Client: The target is a PEP-CTERM/exosortase system-associated acyltransferase from Gammaproteobacteria.

Target sequence: MAATTDELRDRVFALRYEVYCKELGWEEAAAFPDQRETDTFDDDAVHCLLFHRRSGRDAGTVRLVRSRPEDPEPRLPLIEHYDRSLFRAEHNPLTMPKGCFGEISRLALHEQFRRRPGEQSTPEGHGTELFQWTQDDRRRFPHMALGLYLAAATIGLSEGMEGVYAMMEPRLARHLHFGGIYFEQVGEAIEFRGARAPFYISREMLFEHLTPPLRALLDAIAEDLDVAL

Starting minibinder: MSDFSEDFAELESAADRFFEDVDDDGMSTLEAFFDFFLRFVDFDFGDDDDDEDDEDLLQALLLNLFYRFLQARKRR

Structure prediction before any mutation:
Amino acid sequence: MAATTDELRDRVFALRYEVYCKELGWEEAAAFPDQRETDTFDDDAVHCLLFHRRSGRDAGTVRLVRSRPEDPEPRLPLIEHYDRSLFRAEHNPLTMPKGCFGEISRLALHEQFRRRPGEQSTPEGHGTELFQWTQDDRRRFPHMALGLYLAAATIGLSEGMEGVYAMMEPRLARHLHFGGIYFEQVGEAIEFRGARAPFYISREMLFEHLTPPLRALLDAIAEDLDVAL
Amino acid sequence: MSDFSEDFAELESAADRFFEDVDDDGMSTLEAFFDFFLRFVDFDFGDDDDDEDDEDLLQALLLNLFYRFLQARKRR
């Protein structure tokens, strides 16, 4: 569901705190004394929350940060954090014609949905094993994340975005491509929360490669979110 | 060889039972998709131990089974 209320947004930020601060250590927990992981991009973003009824738990979230053509400079997380000299020429966010773009970021899945039952534990880490991405996490995450990426895509399409960027592991991009979402790599991989590279998909690229199963899923998600494609 | 056919029939039958429950619970499409993949992401094609290639095959099979569910739901 889209997090359009303060209550839903608080649940999004609490889940991000659990995943990014406590489970993964990608953000410092001490920076968030109210246990809500946020940053300066959140105010210009759309947030999606996935509630898993059978477990009674907020299972996942994804953020779509907006960069609008009226903005004097692009305002996207990857522009702030990625080494600009490593972008390729094609689909470079710094040299693209001004337009409506977005960035998918803050994708988070609660560890209960990344790991098999009985292997769930945040406090099992030792100093040398703290915040490690497990084999179960790598196996499960791409499949569980696909729906969240599609939710972000439906919102971006409904807002008339020309394309979206994402910083992701190349392995995740390959899994998304195999599922029918073809992100093109637009810069070299760097060490940033694992091996990550900037990727891009335009509206045209999405629909060019979209399979019938994935198109039906996209349409159904858009209907549930009450957005027009 | 015949084990793949039996494993697929087993997966297909389990998926059909799962989808009957989804309609009774009134789940959104995204929630149903997430819960479906959560339930079946660990499915093992017993005689074929090439696990890394099997992940892509499993994803394709699960997407097609979910697609059938969406098509049936639309006709309601």

Consultant: Every structure and outcome here is a computational prediction, not a measurement.

Client: The first variant has D35S, F37I and L70Y. Binder D35 touches target H52 and R54, F37 touches H143 and M144, and L70 touches A216 and L217. Would the complex be more or less stable?

Consultant: Less stable, by prediction. S35 loses the R54 salt bridge and Y70 finds no steady contact, either perhaps explaining it, while I37 keeps both partners. Only improvements carry forward, so the starting design stays.

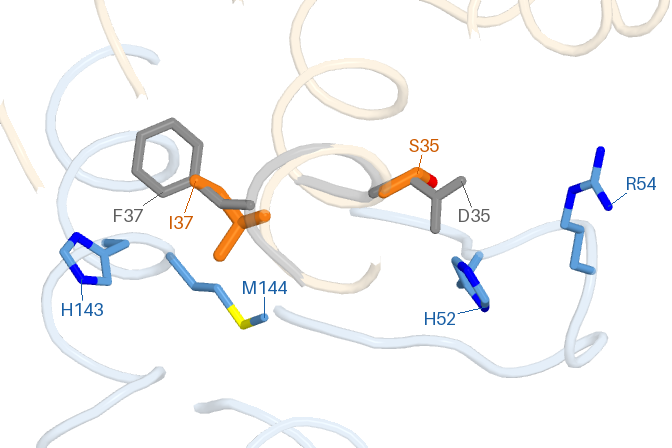
F37I and D35S by target H52, R54, H143 and M144, with old side chains gray, new ones orange and target residues blue. These views use one predicted model apiece and draw its polar contacts as dashes; only those that persist from model to model count as bonds in the text.

Client: Are L30E and Q59L harmful or helpful? L30 sits against target L50, G147 and I221, while Q59 hydrogen-bonds to H143 and H175.

Consultant: Very harmful in the model, with no reliable placement of the binder. Burying a charge in that greasy patch is probably costly.

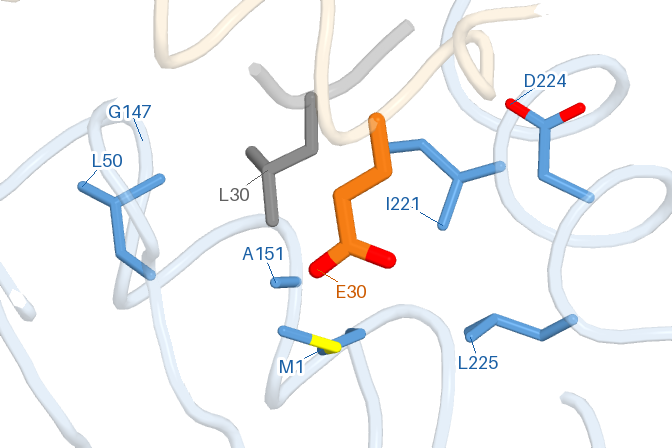
L30E by target L50, G147 and I221.

Client: Does binding rise after F33Q and F43L? F33 rests on target L146, G147 and L217, while F43 grazes R139.

Consultant: No, predicted binding falls sharply, leaving the binder's position uncertain. Polar glutamine likely suits that nonpolar surface poorly.

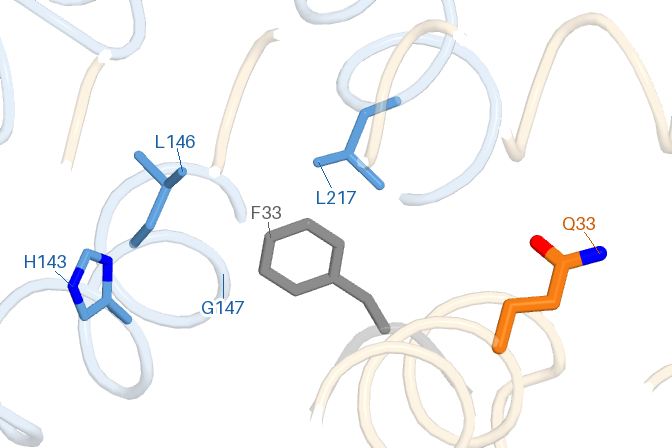
F33Q, overlaid on the earlier pose, by target L146, G147 and L217.

Client: How stable is the complex with F34E, L63I and F66E? F34 nestles among target L50, H52, A59, L109, F113 and M144; L63 meets L146, and F66 meets L217.

Consultant: Far less stable, the prediction says, with no trustworthy arrangement. I suspect the charge in F34's hydrophobic pocket, though that swap isn't isolated.

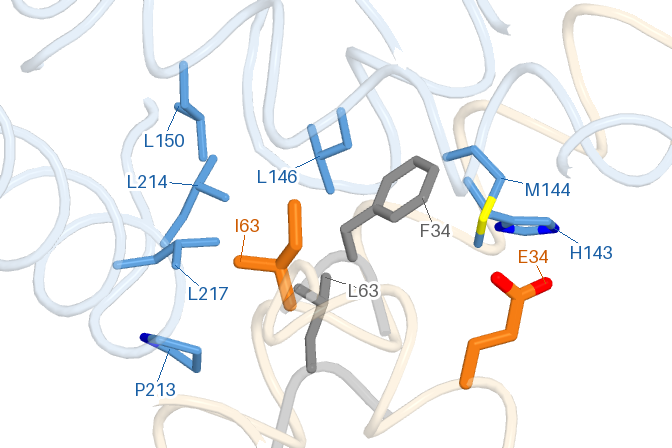
F34E and L63I, overlaid on the earlier pose, by target M144 and L146.

Client: Do F33L and Q59S hurt or help, given those residues' contacts around target L146 and H143?

Consultant: Neither; they are predicted roughly neutral. L33 keeps only target L217, and S59 touches H143 without hydrogen bonding. A smaller hydrophobe apparently suffices at 33.

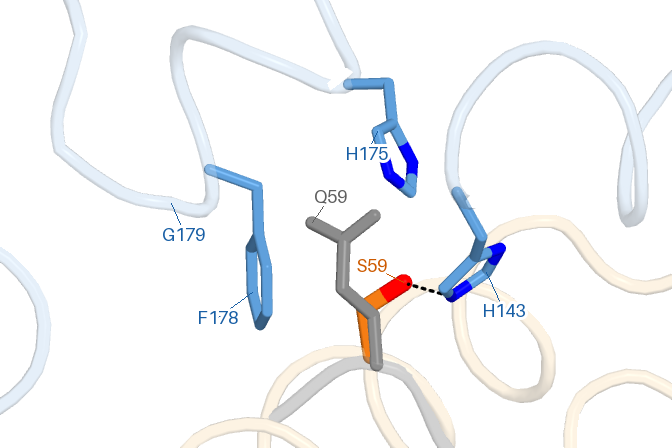
Q59S by target H143 and H175.

Client: Does binding rise with D25E, M27E and E31D? D25 and M27 contact target R54, and E31 pairs with R53.

Consultant: No, computed binding drops steeply. E25 and E27 hardly engage, and D31 keeps a bond to R53's backbone but no salt bridge. Reach and geometry seem to matter beyond charge.

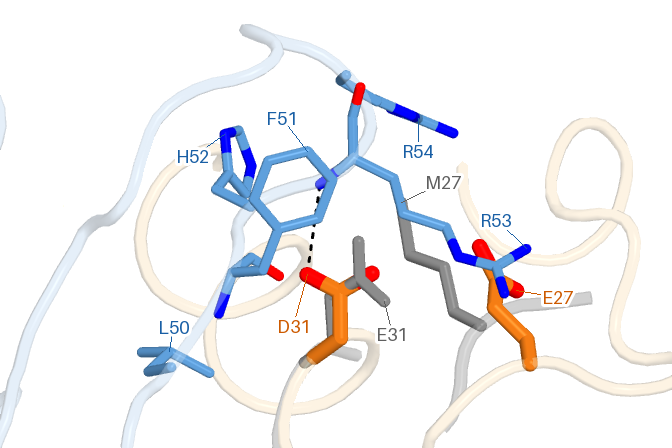
E31D and M27E by target R53 and R54.

Client: Would L38Y, E55D and F66L change stability? L38 touches target F113 and M144, E55 pairs with R139, and F66 meets L217.

Consultant: The modelled complex is about equally stable. Those contacts persist, probably because each swap keeps similar chemistry. Y38 adds target P117 and R140 without evident gain.

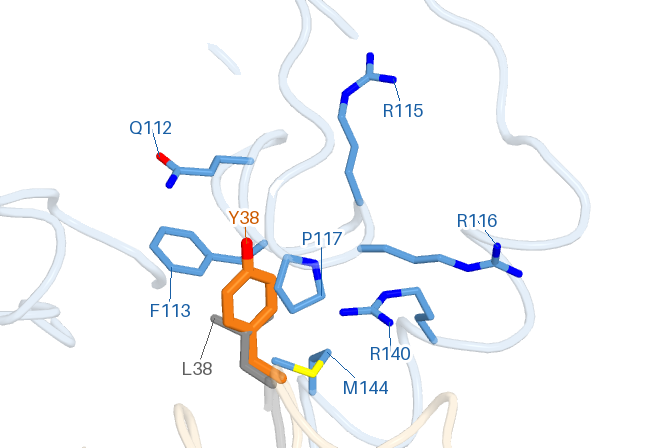
L38Y by target F113, P117 and M144.

Client: Are L30G and L63P helpful or harmful? These leucines cover the target's L50 patch and L146, respectively.

Consultant: Severely harmful, by prediction, and no dependable pose emerges. Glycine removes the packing side chain, and both swaps probably weaken their helices.

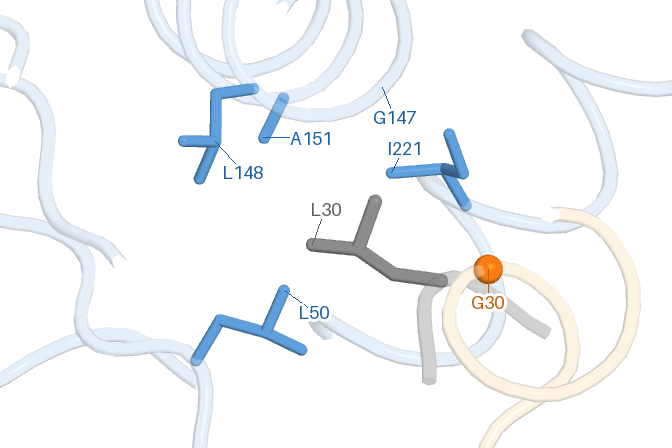
L30G, overlaid on the earlier pose, by target L50 and I221.

Client: Does binding rise after T29A, L38F and D56L? T29 contacts target A220 and D224, L38 meets F113 and M144, and D56 lies against F178.

Consultant: Yes, predicted binding rises, making this the best design so far. A29 loses a side-chain hydrogen bond but keeps both partners, as F38 keeps its own. L56 covers target H175 and F178. Leucine plausibly suits those rings better than aspartate, and F38 may fill more space, but the credit can't be divided.

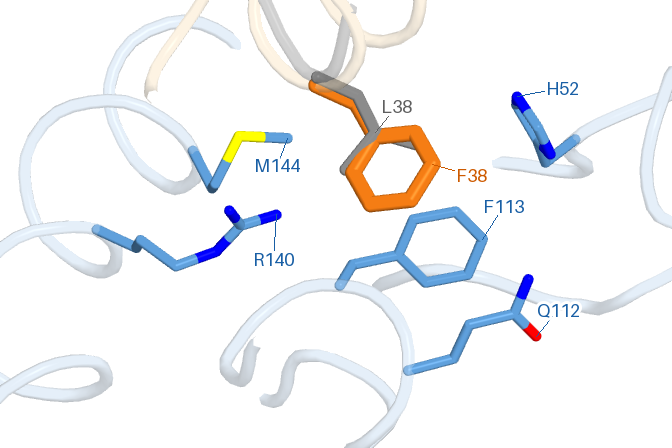
L38F by target F113 and M144.

Client: Building on that, would F38Y, Q59M and L70A stabilize the complex? F38 touches target F113 and M144, Q59 touches H143 and H175, and L70 touches A216 and L217.

Consultant: No, it is predicted less stable. Y38 adds target P117 and M59 adds L146, but A70 loses steady contact. That may be the cost, echoing L70Y.

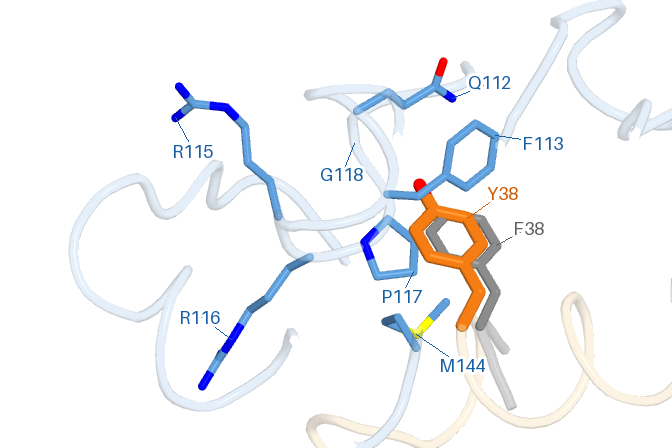
F38Y by target F113, P117 and M144.

Client: Do G26N, A29I and E52Y harm or help? G26 brushes target R53, A29 meets A220 and D224, and E52 meets R174 and H175.

Consultant: Neither, in the model. N26's backbone bonds to R53, I29 leans on D224, and Y52 trades the R174 salt bridge for target R171 contact. Gains and losses may cancel.

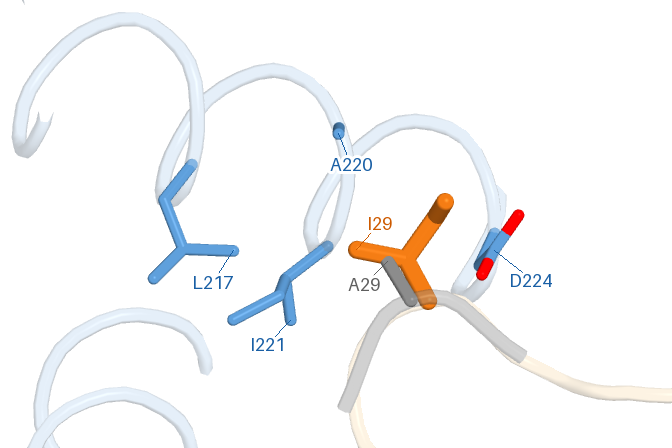
A29I by target A220 and D224.

Client: Does binding increase with F34K, F38I and Q59V? Both phenylalanines touch target F113 and M144, and Q59 bonds to H175.

Consultant: No, expected binding plunges, with no credible docking. As with F34E, a charge in the pocket is the likeliest cause.

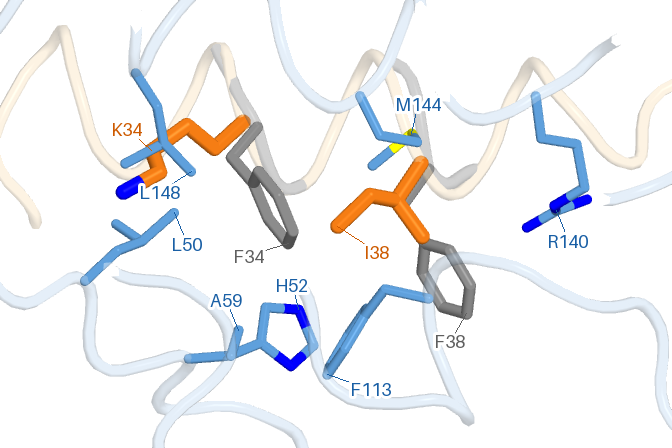
F34K and F38I, overlaid on the earlier pose, by target F113 and M144.

Client: What happens to stability with E31L, F33L and D42P? E31 pairs with target R53, F33 covers the L146 patch, and D42 pairs with R116, R139 and R140.

Consultant: Predicted stability is far lower, and the pose is unresolved. F33L is tolerated in an earlier variant, so suspicion falls on replacing the acids.

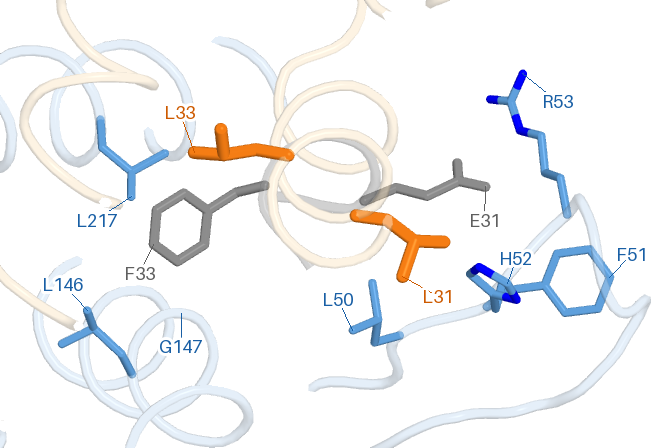
E31L and F33L, overlaid on the earlier pose, by target R53 and L146.

Client: Are D35E and E55R harmful or helpful? D35 engages target H52 and R54; E55 engages R139, R171 and H175.

Consultant: Roughly neutral, as computed. E35 keeps only H52, and R55 sits near the like-charged R139. Binder E52 takes over the bonds to R171 and H175, perhaps compensating.

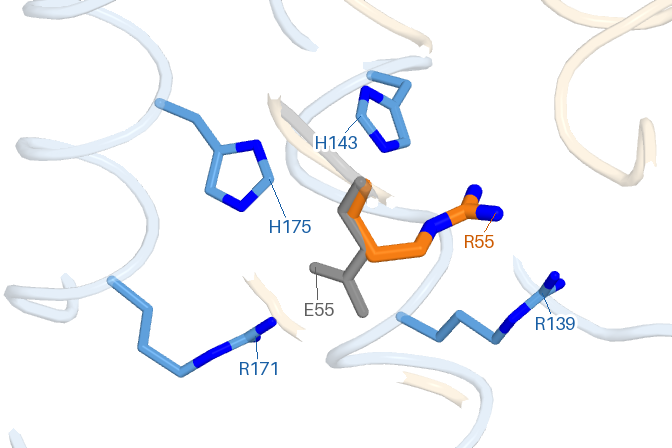
E55R by target R139, R171 and H175.

Client: Does binding rise after M27I and D35S? Both original residues touch target R54, and D35 also bonds to H52.

Consultant: No, modelled binding falls heavily, without a convincing pose. Both D35S variants fare worse, suggesting an acid belongs there.

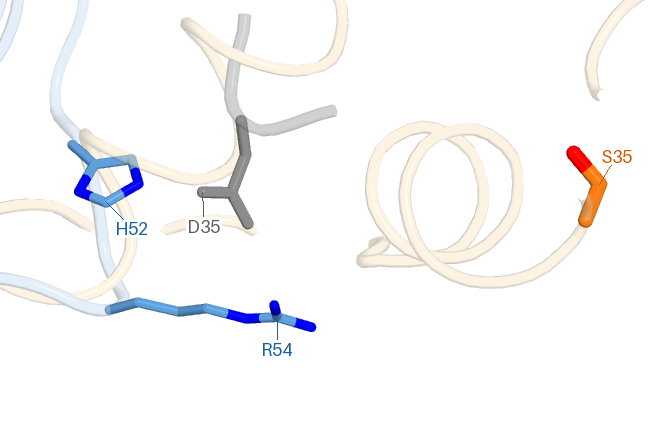
D35S, overlaid on the earlier pose, by target H52 and R54.

Client: Would S28Y and Q59I make the complex more or less stable? S28 touches target D224, and Q59 touches H143 and H175.

Consultant: Much less stable, by prediction. With no reliable placement, contacts can't explain why; tyrosine's bulk or isoleucine's branching might fit badly.

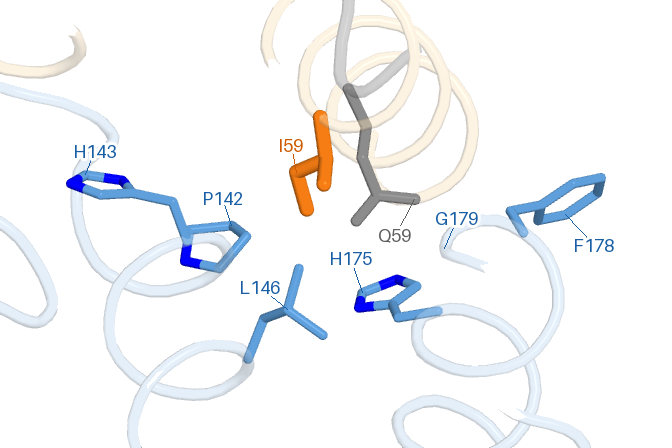
Q59I by target H143 and H175.

Client: Do S28T and E55Q hurt or help? S28 touches target D224, and E55 touches R139, R171 and H175.

Consultant: They are predicted to help, giving a new best design so far. T28 stays against D224, while Q55 switches to hydrogen bonding with target H143. That bond may contribute, but neither swap is isolated.

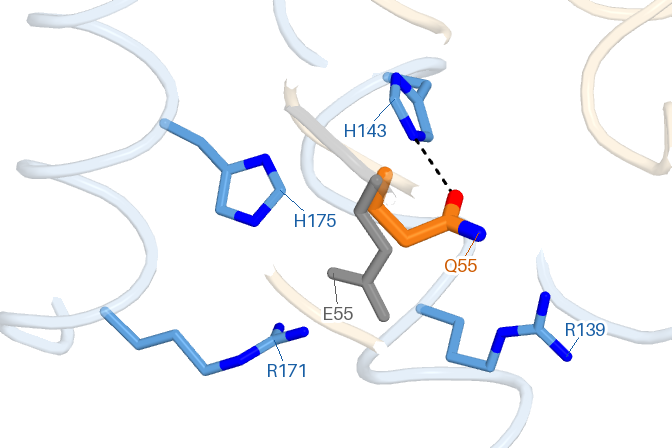
E55Q by target R139, H143 and H175.

Client: From there, does binding rise with E31D, D42T and D51E? E31 pairs with target R53, D42 pairs with R116 and R140, and D51 grazes R139.

Consultant: No, predicted binding falls. D31 and T42 still touch their arginines but lose the salt bridges, the probable cost. E51 makes no lasting contact.

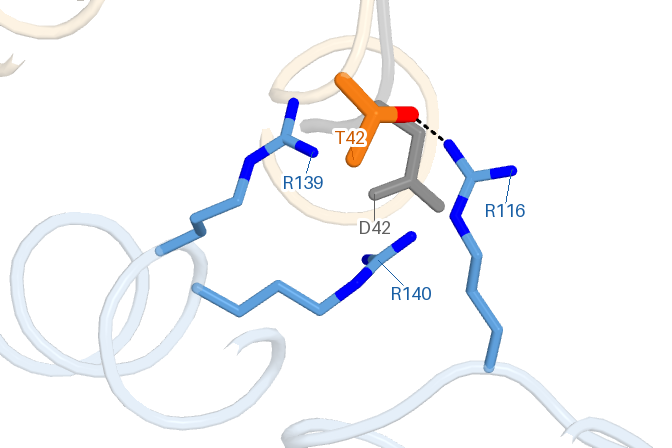
D42T by target R116, R139 and R140.

Client: Which design comes out best overall?

Consultant: The one carrying S28T, T29A, L38F, E55Q and D56L. It is predicted to bind better than the start, with a confidently modelled interface.

Final sequence: MSDFSEDFAELESAADRFFEDVDDDGMTALEAFFDFFFRFVDFDFGDDDDDEDDQLLLQALLLNLFYRFLQARKRR

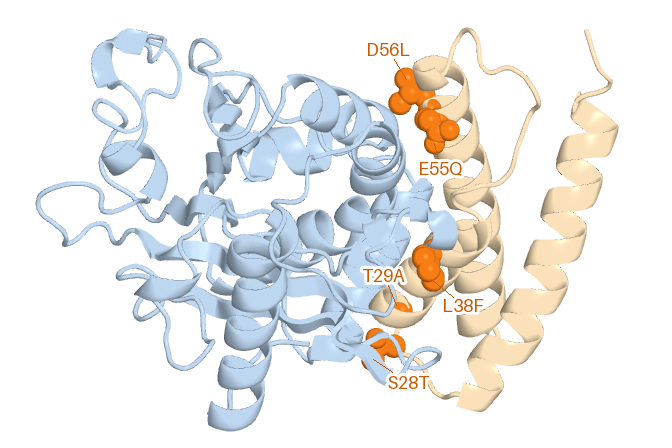
The final complex, with target pale blue, binder pale orange and changed side chains as orange spheres.

Client: What does this target want from a binder?

Consultant: The predictions favor a hydrophobic face on the binder's second helix: leucine at 30, phenylalanine at 34 and 38, and phenylalanine or leucine at 33, covering the target surface around L50, F113, M144 and L217. The third helix extends it with leucines at 56 and 70.

Around that core, they favor binder acids E31, D35 and D42 facing target arginines, small residues at 28 and 29, and glutamine at 55 and 59. They disfavor charges at 30 or 34, polarity at 33, helix breakers, and shortening or removing those acids. Since the swaps come in groups, each single-position preference remains an inference.